# A helical minibinder against a Treponema DnaA ATPase domain

The target is a DnaA ATPase domain-containing protein from an unclassified Treponema.

Target sequence: MKDCTFYKDFTFENFKPSNNEIAYDTALKFAQNPQNERFCPILFYGQTGSGKTHLINAIGNYIQSSYSEVKIFYMTTESLMNEFTDSLREQTFDNFRKKYRSLDVLLLDDIQFLEKTKNLQEEILYIFDEIHRNVGQLVFTSDRPIQDFDFIDNRLMTRLLGCCCVEVK

Starting binder: MLTEEERNYLENLEASRKKLEERLRKIVEDGDSSEETLEDEAYGVEAFQRNVVQTYEELREKLKR

The two are predicted to dock like this:
């Protein structure tokens, strides 16, 4: 199960928040209360190597150690795309849907790659809506803020526009 | 005085507001009143309202420091 495990070395304790205080505070506040209806989805954006992947994995490690009953999963967008494609080829798409639509929290890294696949965007839309119906949440990373995305399905874009977009430098 | 980080956070909020406004204006101009379209845009407005509240809460907490 590639990319289904958190990077255990990426914690809030070893993240240096200098110049990233809002990003750190936003991530920690969410991790400390992950099923709060008042929180919006989060997008951390920035350059490669800026600490986005560190923060999103820190959220995952914190929640998994603090809330054993919260169903949480981390993936890169490329890994999710590969799993999606494999599930269609192997005729196991029902299992894929059950896995991802039942999550309480989805941590999805590098969502700029969604621009390359219309079919996965449609599935992400349904995952997004199902998680939110169950008072869950999504956290994303990307290389740029939501307003700079092209080729995103209009319905998915509407959900993404609700993200709190925080730069990680 | 706003820090660079705080300014950027508010600029992202304004950019999202502008994008949502453009989408709503296009619906009016095109006359698209399908139930699906209206429900999607209502979802966007609600999500944006939560974003505004969360943004102000984050800034208020920083001012307490």
């Amino acid at each position: 199960m590639k990319d289904c495990t958190f990077y255990k070395d990426f914690t809030f304790e070893n993240f240096k928040p200098s110049n990233n205080e809002i990003a750190y505070d936003t991530a920690l506040k969410f991790a400390q209360n992950p099923q709060n209806e008042r929180f919006c989805p989060i997008l951390f954006y920035g350059q490669t190597g800026s600490g986005k992947t560190h923060l999103i994995n820190a959220i995952g490690n914190y929640i998994q150690s603090s809330y054993s009953e919260v169903k949480i999963f981390y993936m890169t967008t490329e890994s999710l795309m590969n799993e999606f494609t494999d599930s269609l080829r192997e005729q196991t798409f029902d299992n894929f849907r059950k896995k991802y639509r039942s999550l309480d929290v989805l941590l999805l890294d590098d969502i700029q790659f969604l621009e390359k696949t219309k079919n996965l965007q449609e599935e992400i839309l349904y995952i997004f809506d199902e998680i939110h119906r169950n008072v869950g949440q999504l956290v994303f990373t990307s290389d740029r803020p939501i307003q700079d995305f092209d080729f995103i399905d209009n319905r998915l874009m509407t959900r993404l526009l609700g993200c709190c977009c925080v730069e990680v430098k | 005085m706003l820090t660079e980080e705080e300014r950027n956070y508010l600029e992202n909020l304004e950019a999202s507001r502008k994008k949502l406004e453009e989408r709503l204006r296009k619906i009016v101009e095109d006359g698209d009143s399908s139930e699906e379209t209206l429900e999607d845009e209502a979802y966007g407005v609600e999500a944006f309202q939560r974003n505004v509240v969360q943004t102000y809460e984050e800034l208020r907490e920083k001012l307490k420091r």

All structures and binding outcomes here are computed, and none has been tested experimentally.

## Along the first helix

Trial 1 gives the binder leucine in place of Asn8 and tyrosine in place of Arg23, and the modelled interaction gets weaker. No reliable pose emerges. Asn8 normally hydrogen-bonds to the target's Tyr45 and Glu167, which leucine cannot do, and Arg23 to its Thr158 and Asn154 backbone.

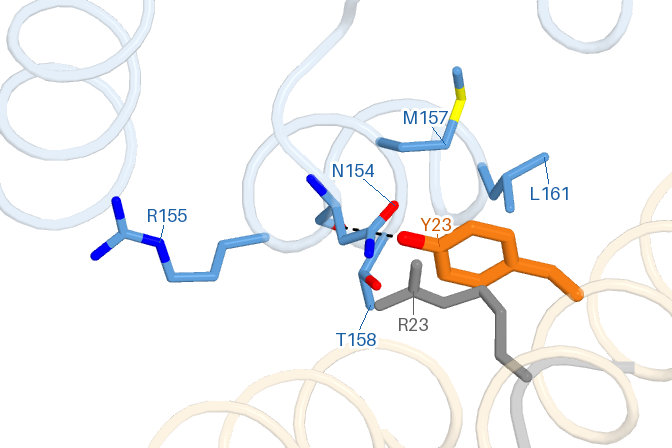
Tyrosine in place of Arg23 near target Asn154 and Thr158, with the old side chain gray, the new one orange and target residues blue. The close-ups each come from a single predicted structure, whose polar contacts are dashed; a bond that most other predictions lack is treated as absent in the text.

In trial 2, proline in place of Arg23 and leucine in place of Phe48 are predicted to impair binding, again leaving the pose uncertain. Phe48 only grazes the target, so the likelier problem is losing the arginine's hydrogen bonds while straining the helix.

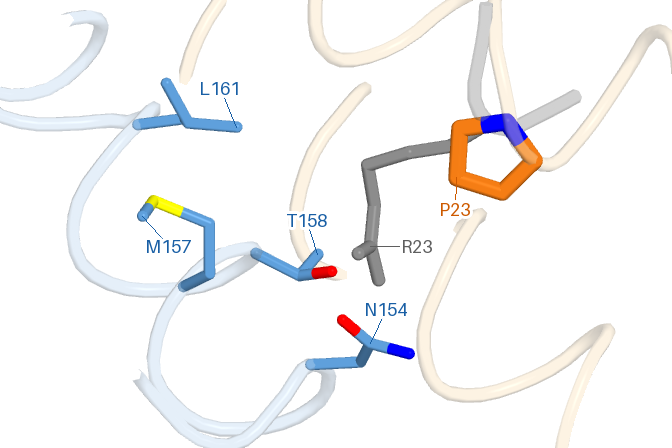
Proline in place of Arg23 near target Asn154 and Thr158.

With glutamate in place of both Tyr9 and Leu20, and leucine in place of Glu57, trial 3 is predicted to bind far more weakly. It finds no convincing pose. The mutations put charge beside the target's greasy Ile22, Val166 and Leu161, and remove a salt bridge to its Arg38.

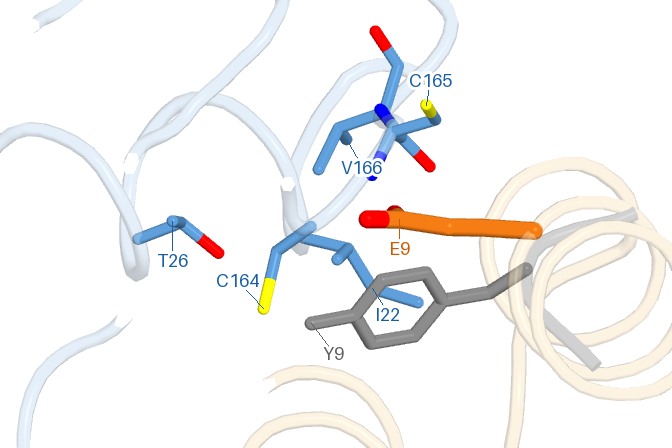
Glutamate in place of Tyr9, overlaid on the baseline pose near target Ile22 and Val166.

Trial 4 has proline in place of Leu20 and arginine in place of Glu36, and the modelled interaction gets much weaker. Docking becomes unreliable. Proline may kink the helix, and a positive charge replaces the salt-bridge partner of the target's Arg155.

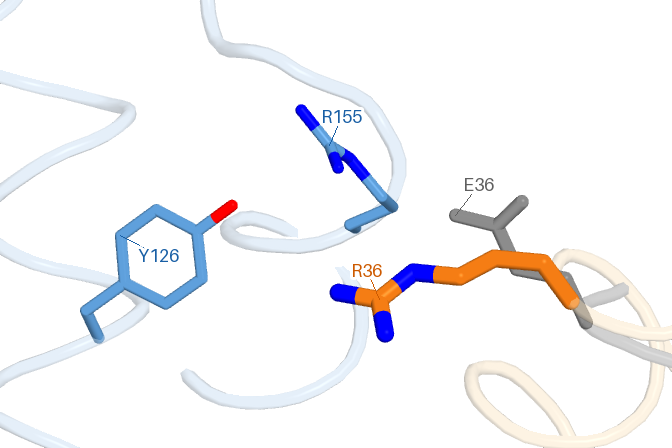
Arginine in place of Glu36 near target Tyr126 and Arg155.

## The Leu161 patch and the binder's tail

Methionine in place of Lys19 and arginine in place of Arg62's predecessor, Lys62, make up trial 5, which is predicted to bind much more tightly. Where Lys19 rests on the target's Leu161, methionine also reaches Gln147 and Met157, plausibly suiting this largely nonpolar patch. Arg62 keeps the salt bridge to the target's Glu21 and adds Asp25. Both mutations enter the baseline.

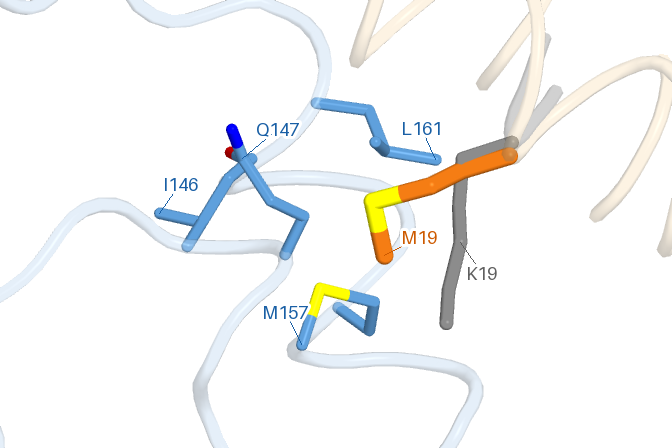
Methionine in place of Lys19 among target Ile146, Gln147, Met157 and Leu161.

Trial 6 combines leucine in place of Asn8, aspartate in place of Glu61 and proline in place of Arg62. Predicted binding is far weaker, with no dependable pose. Proline cannot make Arg62's salt bridges, leucine cannot make Asn8's hydrogen bonds, and aspartate may fall short of the target's Lys29.

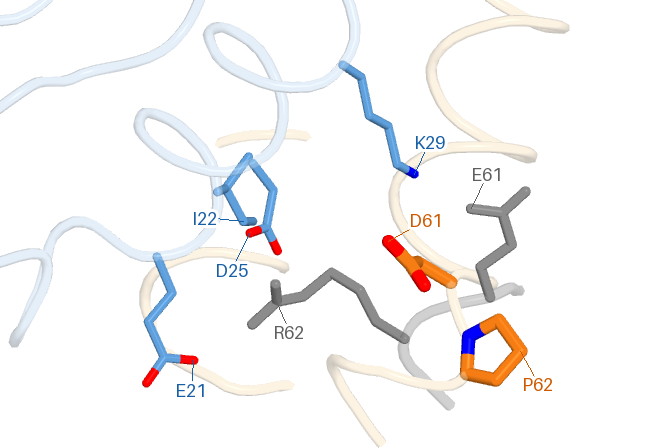
Proline in place of Arg62 and aspartate in place of Glu61, overlaid on the baseline pose near target Glu21, Asp25 and Lys29.

## Around the target's Arg159 and Ile22

Glutamate in place of Asp40, alanine in place of Glu41 and lysine in place of Arg50 are predicted to improve binding in trial 7. Glu40 keeps the salt bridge to the target's Arg159 but loses touch with Thr158, while the other two positions hardly engage. The binder's Asn51 gains a hydrogen bond to the target's Leu161 backbone. These contacts give no clear explanation, but all three mutations carry forward.

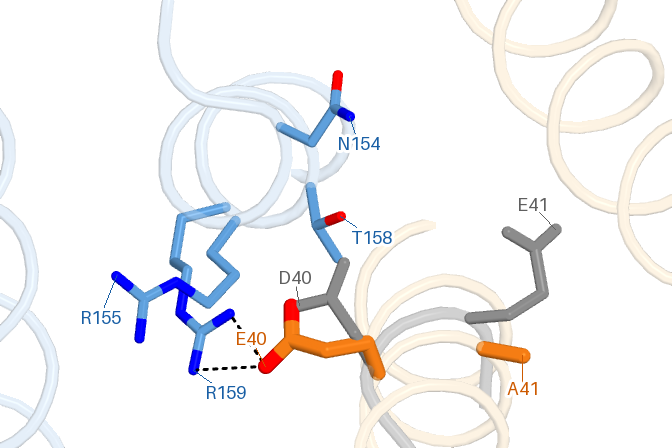
Glutamate in place of Asp40 and alanine in place of Glu41 near target Arg155 and Arg159.

Trial 8 brings glycine in place of Tyr9, tyrosine in place of Phe48 and aspartate in place of Glu58, and the modelled interaction weakens sharply. The binder shifts, and none of the new residues holds a steady contact. Losing Tyr9's packing on the target's Ile22 and Val166 may be responsible.

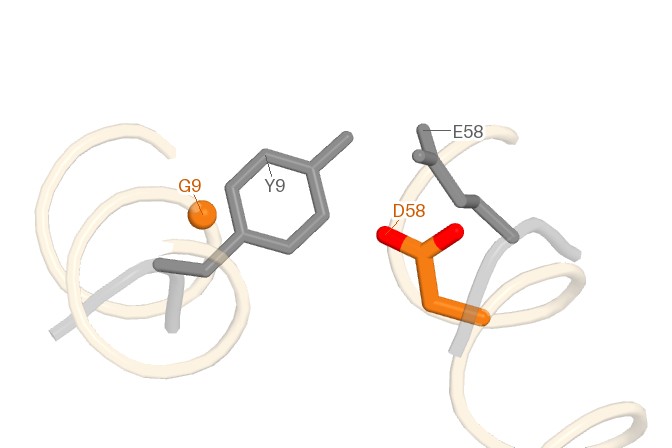
Glycine in place of Tyr9 and aspartate in place of Glu58, with the old binder overlaid on the new pose and no target residue in range.

In trial 9, alanine in place of Gly44 and leucine in place of Ala47 leave predicted binding about the same. Both positions go from glancing contact to real packing, Ala44 on the target's Thr158 and Leu47 on its His132 and Arg159. Extra contact need not bring a gain, and the baseline stays.

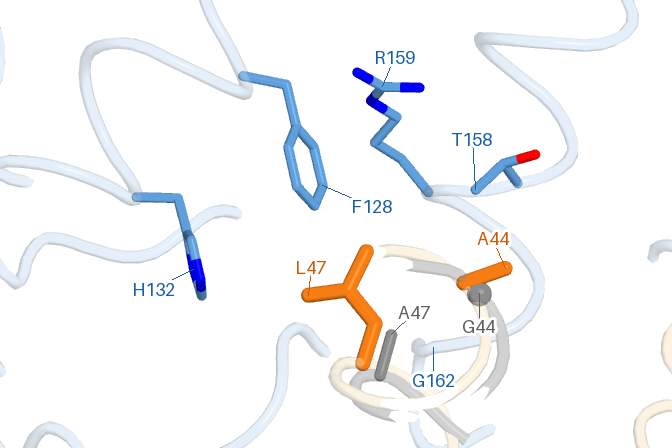
Leucine in place of Ala47 and alanine in place of Gly44 near target His132, Thr158 and Arg159.

## Hydrogen bonds to the target's backbone

Trial 10 uses phenylalanine in place of Glu5, leucine in place of Asn51 and aspartate in place of Glu61. It is predicted to bind far more weakly and has no trustworthy pose. The target's backbone normally bonds to Glu5 at Glu21 and Ile22, and to Asn51 at Leu161 and Cys163. Nonpolar side chains cannot take over those roles.

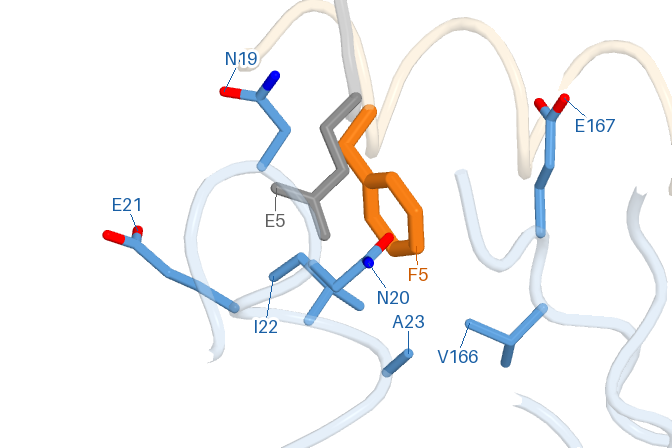
Phenylalanine in place of Glu5 near target Asn20, Glu21 and Ile22.

The modelled interaction gets weaker in trial 11, with methionine in place of Glu5 and glutamate in place of Asn8. Methionine still packs on the target's Glu21 and Ile22, but the backbone bonds disappear. Glu8 gains a salt bridge to the target's Lys169, yet faces a like charge in Glu167, formerly Asn8's hydrogen-bond partner.

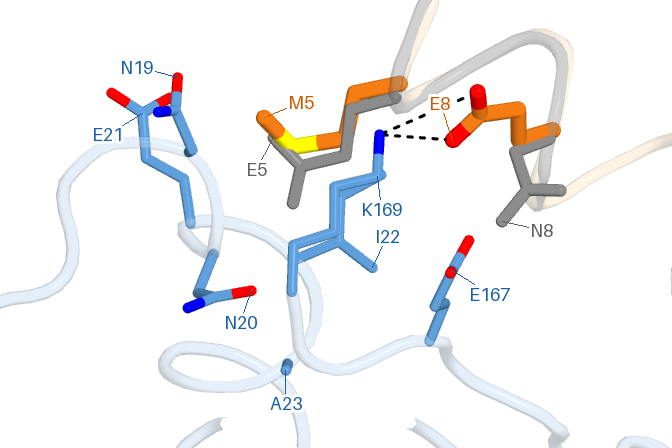
Methionine in place of Glu5 and glutamate in place of Asn8 near target Ile22, Glu167 and Lys169.

For trial 12, leucine in place of both Glu6 and Phe48, with glutamate in place of Gln54, is predicted to impair binding greatly. The local contacts do not show why: Leu6 packs on the target's Ile22, and Glu54 keeps the bond to its Cys40 backbone. Elsewhere, the binder's Arg62 loses its salt bridge to the target's Glu21.

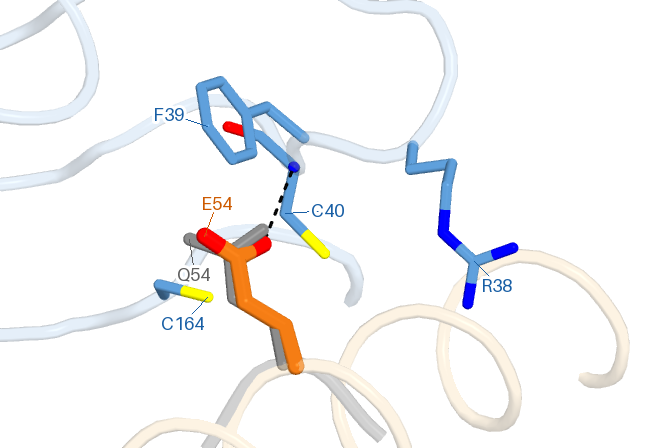
Glutamate in place of Gln54 near target Phe39, Cys40 and Cys164.

Lysine in place of both Glu6 and Asn12 makes the modelled interaction much weaker in trial 13. Asn12 bonds to the target's Tyr45 and Cys165 backbone, whereas the longer lysine reaches its Leu161 and Cys163 backbone. Lys6 makes no lasting contact. The pose moves, suggesting that the short amide helps hold the helix in register.

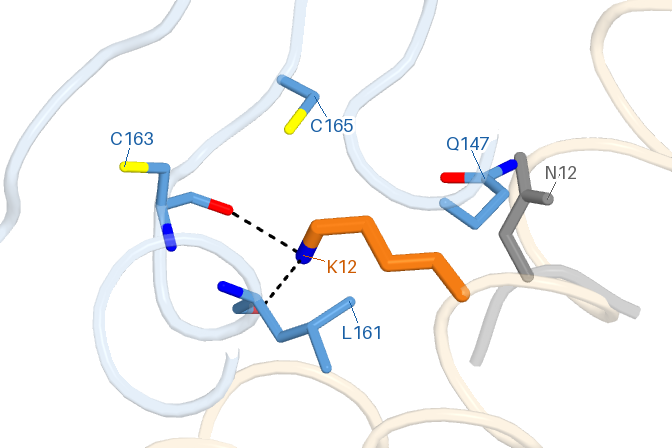
Lysine in place of Asn12 near target Leu161, Cys163 and Cys165, with the old binder overlaid on the new pose.

## The Phe39 pocket and the Leu161 patch

Trial 14 puts glutamine in place of Tyr9, phenylalanine in place of Gln54 and isoleucine in place of Glu58, and is predicted to bind more tightly. Phe54 gives up a backbone hydrogen bond but extends the packing from the target's Phe39 and Cys40 to Thr26, Lys29, Ile42 and Cys164. Ile58 removes a negative charge near the target's Asp25 and rests on Thr26 and Lys29. Gln9 preserves the tyrosine's packing and bonds to the target's Cys165 backbone. Any of these could help, and all three join the baseline.

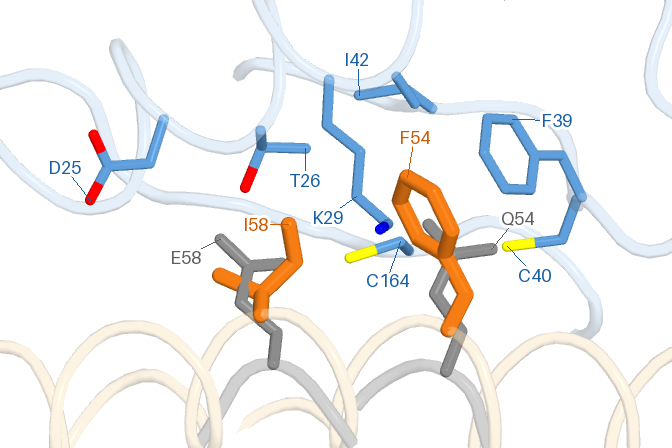
Phenylalanine in place of Gln54 and isoleucine in place of Glu58 near target Thr26, Lys29, Phe39 and Ile42.

With asparagine in place of Leu20 and serine in place of Arg65, predicted binding becomes far weaker in trial 15. Serine drops the salt bridge to the target's Asp25. Position 20 still just brushes the target's Leu161, but the neighbouring Met19 loses the target's Met157, so Leu20 may play a supporting role.

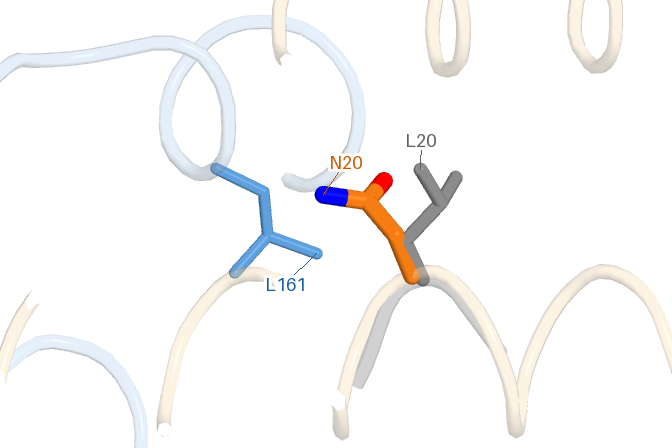
Asparagine in place of Leu20 beside target Leu161.

Trial 16, with phenylalanine in place of Met19 and aspartate in place of Glu40, is predicted to bind much more weakly. The ring touches the target's Asn154, Met157 and Leu161 but loses Ile146 and Gln147, and the binder shifts. Asp40 still pairs with the target's Arg159 and adds Arg155, so the rigid ring seems the likelier cause.

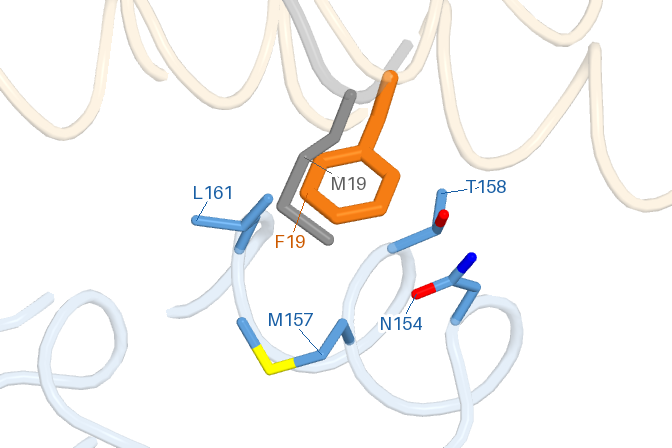
Phenylalanine in place of Met19 near target Met157 and Leu161, with the old binder overlaid on the new pose.

## Along the second helix

In trial 17, aspartate in place of Glu40, tyrosine in place of Phe54 and glutamine in place of Arg65 greatly weaken the modelled interaction. No credible pose remains. Tyrosine's hydroxyl may not fit Phe54's pocket, and glutamine cannot form a salt bridge with the target's Asp25.

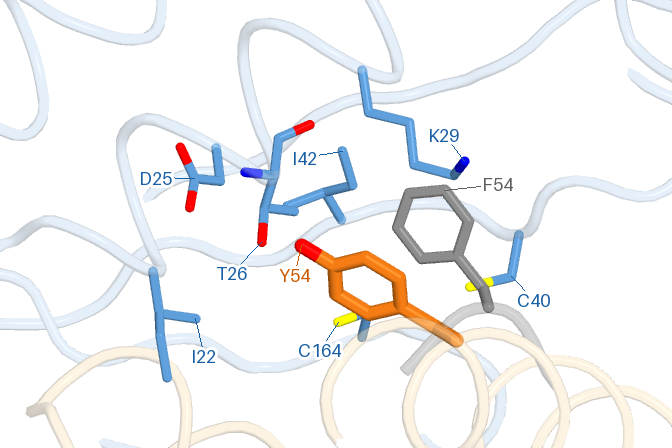
Tyrosine in place of Phe54, overlaid on the baseline pose near target Thr26, Cys40 and Ile42.

Trial 18 has glutamate in place of Ser16, leucine in place of Glu40 and proline in place of Ala47, and is predicted to impair binding severely. None of them contacts the target steadily. The salt bridge to the target's Arg159 is gone, and proline probably distorts the helix.

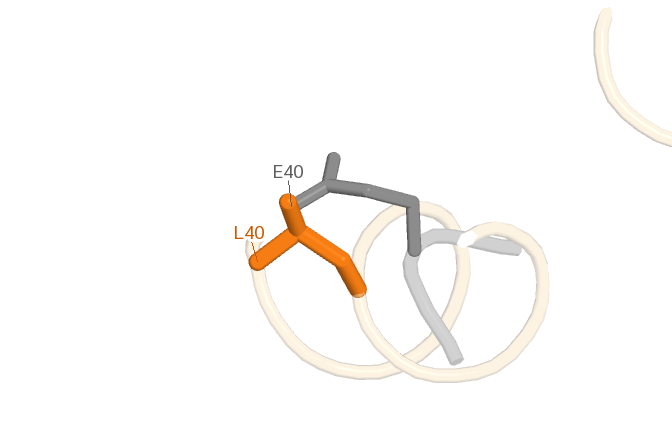
Leucine in place of Glu40, with the old binder overlaid on the new pose and no target residue in range.

## What the target wants

The best design comes from trial 14 and is predicted to bind far more tightly than the starting binder.

Final binder: MLTEEERNQLENLEASRKMLEERLRKIVEDGDSSEETLEEAAYGVEAFQKNVVFTYEILRERLKR

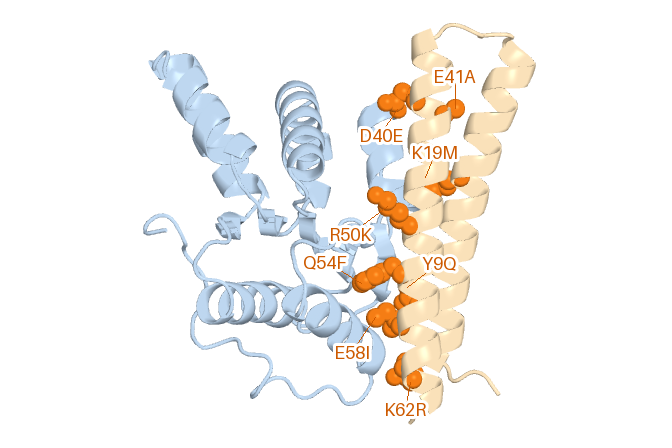
The final complex, with the target pale blue, the binder pale orange and side chains that differ from the start as orange spheres.

Because mutations come in groups, each position's role is an inference. The predictions favor flexible methionine at binder position 19 against the target's Ile146, Met157 and Leu161. They also favor phenylalanine at 54 against its Phe39, Cys40 and Ile42, with isoleucine alongside at 58.

Around this packing, the binder's Glu5, Gln9, Asn12, Arg23 and Asn51 supply hydrogen bonds to the target's backbone. Charges should be complementary: binder Glu40 for target Arg159, Glu57 and Glu61 for Lys29, and Arg62 and Arg65 for the acidic patch at Glu21 and Asp25.

The predictions argue against prolines within the helices, nonpolar replacements for Glu5, Asn8 or Asn51, lysine at 12, a ring at 19, and polar replacements for Leu20. Added bulk at binder positions 44 and 47 is tolerated but brings no predicted gain.